Biochemist: A tryptophan in a loop stands out at this site, next to strands bearing isoleucines. The target is a DUF4982 domain-containing protein from Bacteroidaceae: MKGDTAFFYSVLYRMLTLNGKSLGRKETGKDTYYAEFEVSYKPGKLEAIGYRNGKKVGTCKLETTGSVSKIQANPVWKEMSRDGKDINIIEIRLTDDKGRTVPEAENEIIVSVTGGAKLIGIDSPNLYYTGNFKTDRRKAQNGTLLVTVQSNGKNEKTVINLSSKGIKDTTISF

The binder is a nanobody, numbered sequentially like the target, and it starts as: EVQLVESGGGVVQPGGSLRLSCVASRITSDKDYRAWYRQTPGNQRDWLATISYSGRAGYADSVKGRFTVSRDNAKNTVYLQMNSLRPEDTALYYCRDFFYQYWGQGTLVTVSS

This is the structural model for those sequences.
Amino acid sequence: MKGDTAFFYSVLYRMLTLNGKSLGRKETGKDTYYAEFEVSYKPGKLEAIGYRNGKKVGTCKLETTGSVSKIQANPVWKEMSRDGKDINIIEIRLTDDKGRTVPEAENEIIVSVTGGAKLIGIDSPNLYYTGNFKTDRRKAQNGTLLVTVQSNGKNEKTVINLSSKGIKDTTISF
Amino acid sequence: EVQLVESGGGVVQPGGSLRLSCVASRITSDKDYRAWYRQTPGNQRDWLATISYSGRAGYADSVKGRFTVSRDNAKNTVYLQMNSLRPEDTALYYCRDFFYQYWGQGTLVTVSS
Repeated sequence: MKGDTAFFYSVLYRMLTLNGKSLGRKETGKDTYYAEFEVSYKPGKLEAIGYRNGKKVGTCKLETTGSVSKIQANPVWKEMSRDGKDINIIEIRLTDDKGRTVPEAENEIIVSVTGGAKLIGIDSPNLYYTGNFKTDRRKAQNGTLLVTVQSNGKNEKTVINLSSKGIKDTTISF
Repeated sequence: EVQLVESGGGVVQPGGSLRLSCVASRITSDKDYRAWYRQTPGNQRDWLATISYSGRAGYADSVKGRFTVSRDNAKNTVYLQMNSLRPEDTALYYCRDFFYQYWGQGTLVTVSS
């Protein structure tokens, strides 16, 4: 069983909005089975609205972004034990000025860890780089990167600084 | 040598649920951190969730509220409960062990009507 696949198969999107503002409304002719819209790329929420017999029958949504302008860093856990063994994982996203992760962003991010932890991996733990001097940086992939740190046993806050060419640094601590 | 085996993938309709399992052949006690990733063709593996040995869980924003990671240490097994599945959740799902740097072979989840 599939829902009313045949019914939805014949529904064509007829109105396109960007951030709630109409970019146009098109009727499908007898010679076409779909509506095409020519739009310039702009950041925001793109929404296609389908009508059948004058009634709204569906929507399809896509959100686009602006250019990379910020590094966002989110630790997986608020705290890390200071026992020399515990880890924290930091999700890093390259975002536009509205905090939206920029798809396909590959900016290189340089990671500096001081205080109560050491950097043990970017994207995944890697034992080659126990000292971490050769792998303190990596290009993001799809606008994201994952950083892993481990307690060094000192009873100090861990401070992580993230930098990338042309982007203001981001610093977190825990 | 540690091996990770994922299972529980399958075909499910949008809005449905699946529970994935990741069994490890050997466990390290308080150092057994496991994570779930997924991969679509042509893309890097995306991190989804991580769970500590004690059960402390963290999630990527894209799956918070829909996915739950849990573990049964007596069975050396970590689970991913996936609810409210959407077509964009279609992917190969991988389990990873933090300390051994092994990936499992993956289990395929297909969400389609």

How do the two meet?

Structural biologist: The structures and outcomes here are all computed, with each edit judged at the modelled interface and nothing measured. The target offers that tryptophan, W77, a greasy patch including I87 and I89, and charged residues such as D86 and E91. The nanobody covers them with its CDRs and part of its framework. Each design is compared with the template, the best one so far.

Biochemist: What does F98L do, in the binder's CDR3?

Structural biologist: It is predicted to be damaging. F98 rests against the target's I87, P125 and T148, whereas leucine only grazes I89 and the binder shifts. Leucine is hydrophobic too, but probably too small to replace the broad ring.

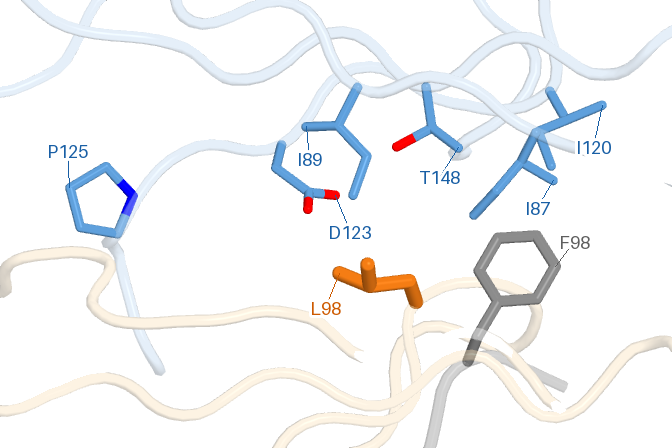
F98L near target I87, I89, P125 and T148, with the old side chain gray, the new one orange and target residues blue. Each close-up shows one of several predicted models, with close polar atoms joined by dashes; the discussion ignores those that don't recur across predictions.

Biochemist: And R56E, in CDR2?

Structural biologist: The modelled interaction gets weaker. Arginine lies against the target's W77 and forms a salt bridge with D86. Glutamate would put an acid beside that acid, which may be why the binder docks differently, with E56 hydrogen-bonding to target S124.

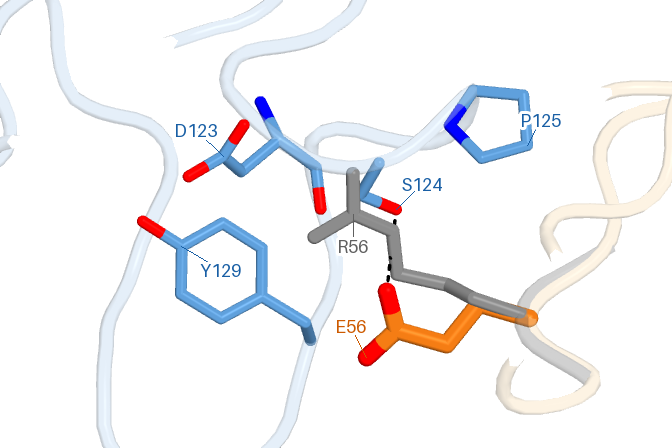
R56E near target D123, S124 and P125, with the old binder laid onto the new pose.

Biochemist: What about G58N, in the same loop?

Structural biologist: That is predicted to destabilize the complex severely. Glycine just brushes the target's V76 and W77, and with asparagine no reliable binding mode emerges. There may be no room for a side chain.

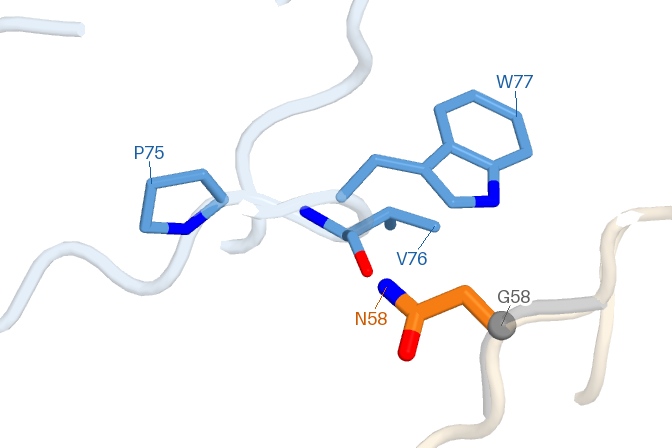
G58N laid onto the template's pose, near target P75, V76 and W77.

Biochemist: How does R56V fare?

Structural biologist: It is far inferior by the score, and its placement is uncertain. Valine has no charge to offer the target's D86 and presumably lacks the length to lie along W77.

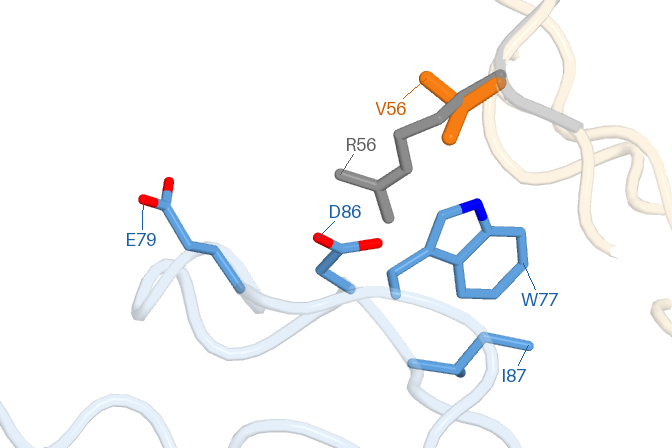
R56V laid onto the template's pose, near target W77 and D86.

Biochemist: And the longer side chain of R56L?

Structural biologist: It is predicted to be deleterious, though less so than valine. Again the docking is unreliable. Leucine might mimic part of arginine's hydrocarbon stem, but it cannot pair with the target's D86.

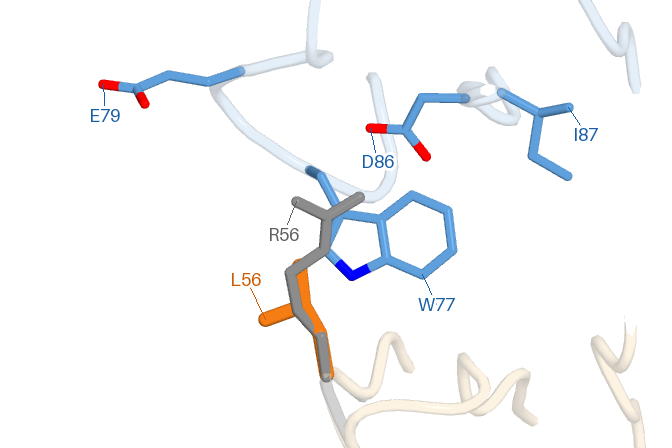
R56L laid onto the template's pose, near target W77 and D86.

Biochemist: What happens with R56T, which is polar?

Structural biologist: The modelled interaction gets much weaker, with no dependable pose. All these replacements lose the positive charge, and the short, beta-branched ones fare worst, so I infer that both charge and reach matter.

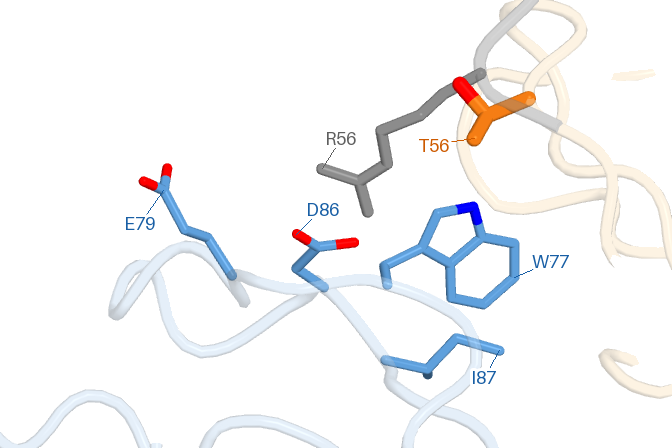
R56T with target W77, E79, D86 and I87.

Biochemist: What does Y33W do in CDR1?

Structural biologist: It is predicted to be advantageous, and becomes the template. Tryptophan keeps tyrosine's packing on the target's W77 and I87 but gives up the hydrogen bond to D86. Elsewhere, binder W47 gains contact with target I89, and the backbone of binder D61 hydrogen-bonds to target E91. The larger ring seems to seat the whole face better.

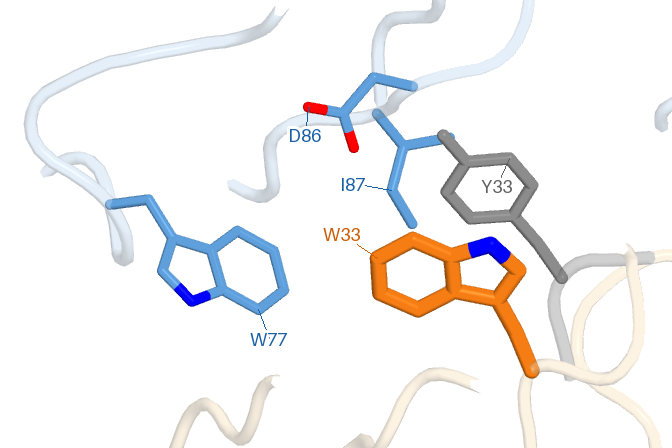
Y33W with target W77, D86 and I87.

Biochemist: And F99Y, in CDR3?

Structural biologist: By the score, it is inferior. F99 leans on the target's I120, while tyrosine finds no lasting partner, perhaps because its hydroxyl suits that greasy spot poorly. The binder moves: its W33 meets target D86 and its R96 pairs with target D123, but its D61 loses the backbone bond to E91.

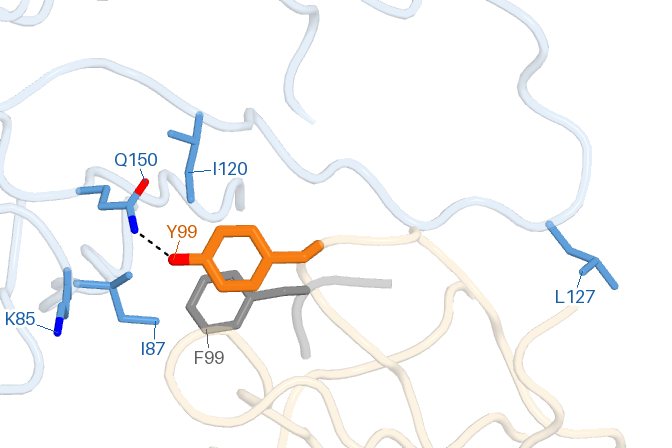
F99Y with target I87, I120 and Q150.

Biochemist: What comes of Y59W, in CDR2?

Structural biologist: It is predicted to be neutral, so the tyrosine stays. Either ring only skims the target's V76 and E91, leaving the extra bulk little to do.

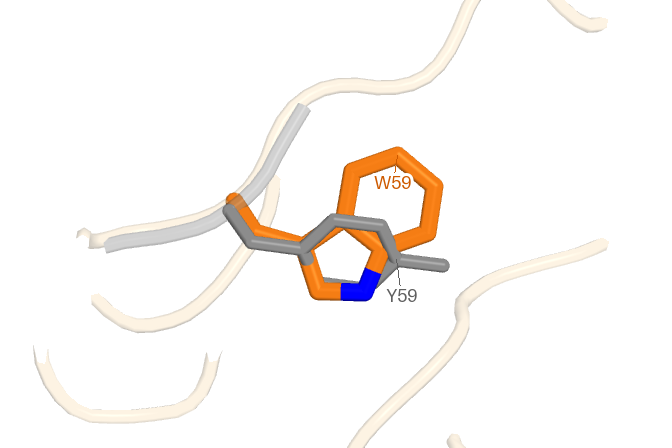
Y59W, with no target residue close enough to be drawn.

Biochemist: How about F99W?

Structural biologist: This edit is predicted to destabilize the complex. Tryptophan leaves the target's I120 and hardly reaches Q150. In the shifted pose, binder Q44, R96 and Q101 gain contacts with target N142, D123 and Y129, respectively, but the W47 contact with I89 and the D61 backbone bond disappear. As with tyrosine, a side chain bigger and more polar than phenylalanine seems to fit badly.

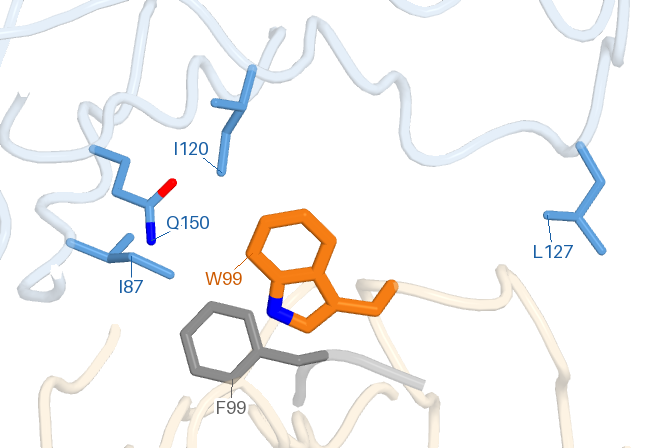
F99W with target I87, I120 and Q150.

Biochemist: What does T50S do in CDR2?

Structural biologist: The modelled interaction weakens. Threonine sits against the target's I89, and serine, a methyl group smaller, scarcely reaches it. The binder slips, again gaining the R96 salt bridge to target D123 and losing the D61 backbone bond. That methyl probably helps hold the pose.

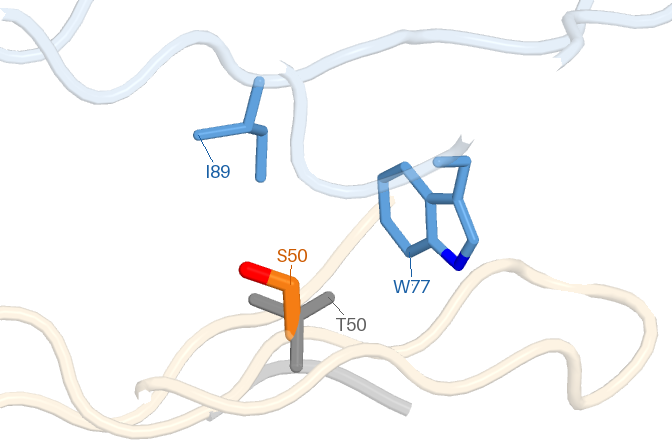
T50S with target W77 and I89.

Biochemist: And the charge reversal K31E, in CDR1?

Structural biologist: It is predicted to be beneficial, and joins Y33W in the template. Lysine has no consistent partner, whereas glutamate forms a salt bridge with the target's K85. Matching that charge apparently outweighs a lost hydrogen bond between binder Q44 and target Q141.

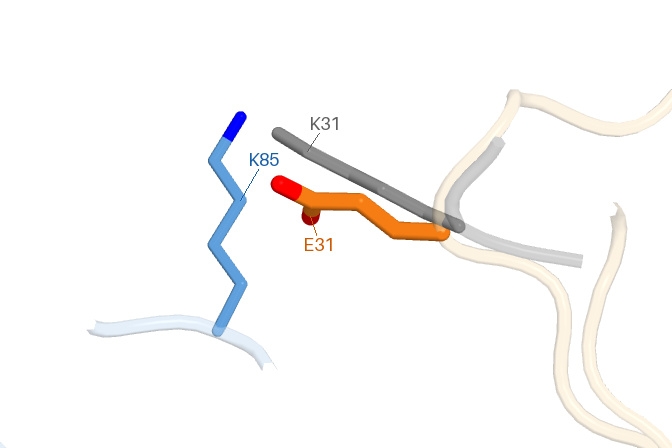
K31E with target K85.

Biochemist: What about Y100G, in CDR3?

Structural biologist: This design is superior by the score and becomes the template. Neither residue makes steady contact with the target, so the contacts don't explain it. Glycine might let the loop carrying F98 and F99 settle more easily, but that is a guess.

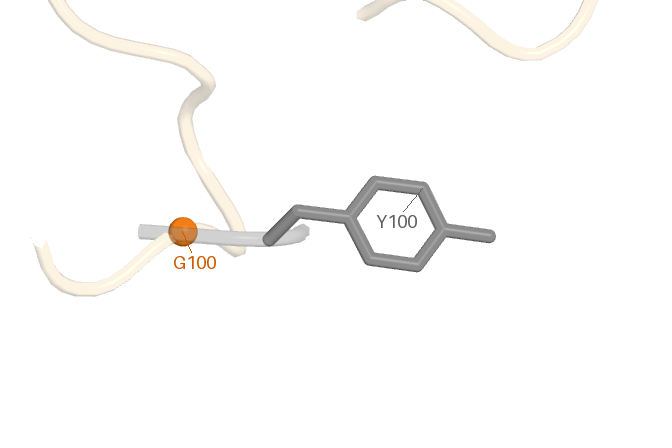
Y100G, with no target residue close enough to be drawn.

Biochemist: What does S54K do in CDR2?

Structural biologist: It is predicted to be tolerated, with no real gain, so the template keeps serine. Neither side chain engages the target.

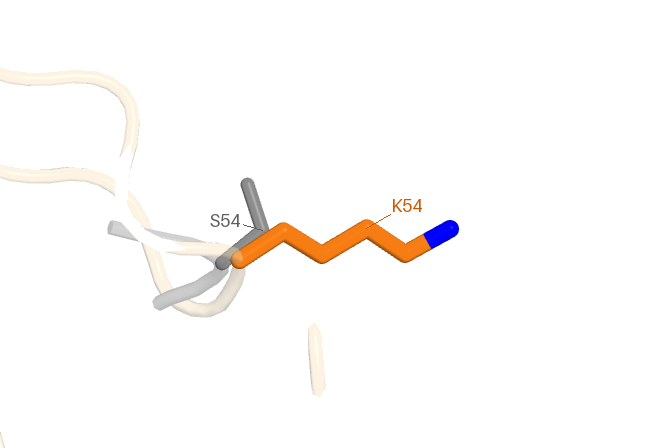
S54K, with no target residue close enough to be drawn.

Biochemist: And F98E?

Structural biologist: That is predicted to be highly damaging. In this template F98 covers the target's I87, I89 and T148, and with glutamate no trustworthy pose is found. Like leucine it lacks the ring, and burying a charge among isoleucines would add a further cost.

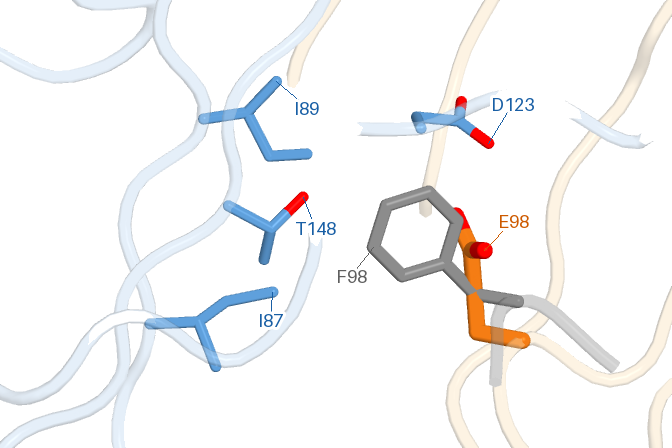
F98E laid onto the template's pose, near target I87, I89 and T148.

Biochemist: How does Y53R do, in CDR2?

Structural biologist: The modelled interaction is essentially unchanged, and the edit is not kept. Neither the ring nor the arginine finds a regular partner on the target.

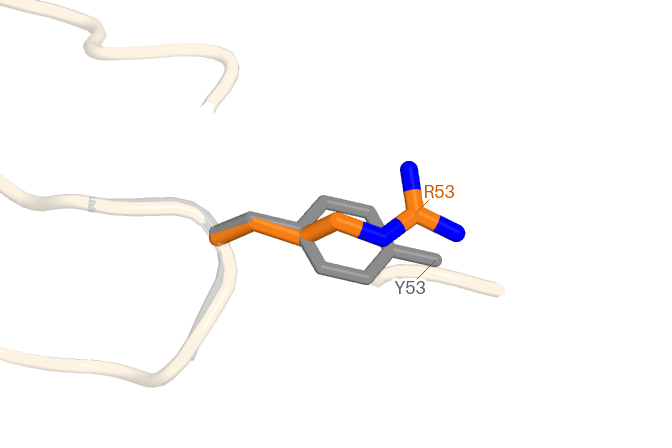
Y53R, with the old binder laid onto the new pose and no target residue close enough to be drawn.

Biochemist: And S52N, next door?

Structural biologist: It is predicted to be neutral, so serine remains. Neither residue holds on to the target. Binder T50 does lose its packing on target I89, with no clear cost in this design.

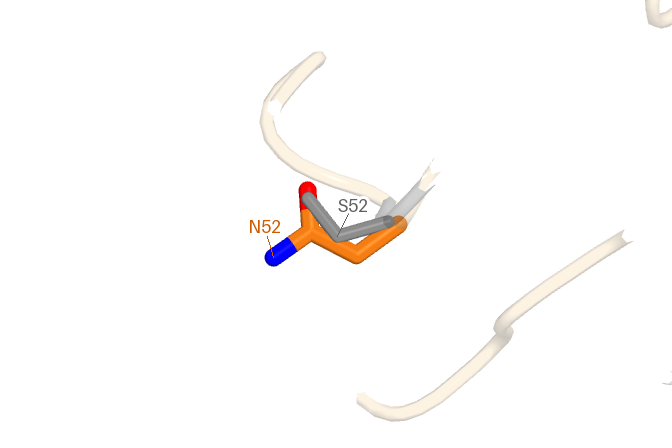
S52N, with the old binder laid onto the new pose and no target residue close enough to be drawn.

Biochemist: Which design is best overall?

Structural biologist: K31E/Y33W/Y100G, which is far superior to the start by the score and has a confidently predicted interface. Its sequence is: EVQLVESGGGVVQPGGSLRLSCVASRITSDEDWRAWYRQTPGNQRDWLATISYSGRAGYADSVKGRFTVSRDNAKNTVYLQMNSLRPEDTALYYCRDFFGQYWGQGTLVTVSS

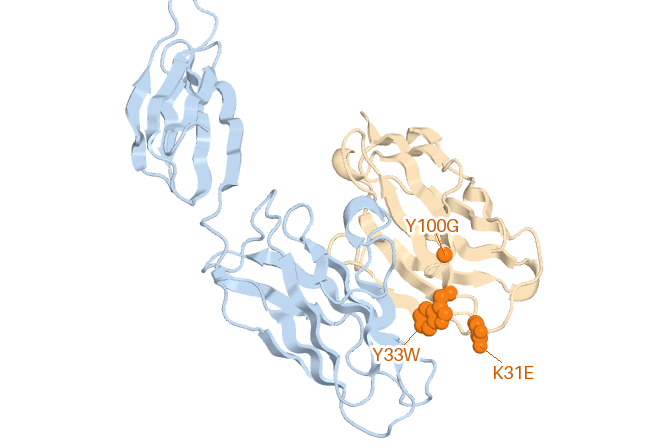
The whole final complex, with the target pale blue, the binder pale orange and the side chains that differ from the start as orange spheres.

Biochemist: So what does this target want from a binder?

Structural biologist: The predictions favor close hydrophobic cover of its W77, I87 and I89. On the binder, that means tryptophan at 33 against W77 and I87, phenylalanine at 98 over I87, I89 and T148, phenylalanine at 99 against I87 and I120, and threonine at 50 on I89. Framework W47 spans the target's V76, I89, E91 and L146, though no edit tests it.

They also favor arginine at binder position 56, which lies on W77, pairs with D86 and hydrogen-bonds to the target backbone at E79 and I87. Glycine is preferred at 58 and 100. So is glutamate at 31, although its bridge to K85 is not among the final model's main contacts.

They disfavor shortening or removing the charge of binder R56, shrinking or charging F98, enlarging F99, trimming T50 and putting asparagine at 58. The edits at 52, 53, 54 and 59 make little predicted difference. An added salt bridge is no guarantee either: the one from binder R96 to target D123 appears in inferior designs that shift and give up hydrophobic packing.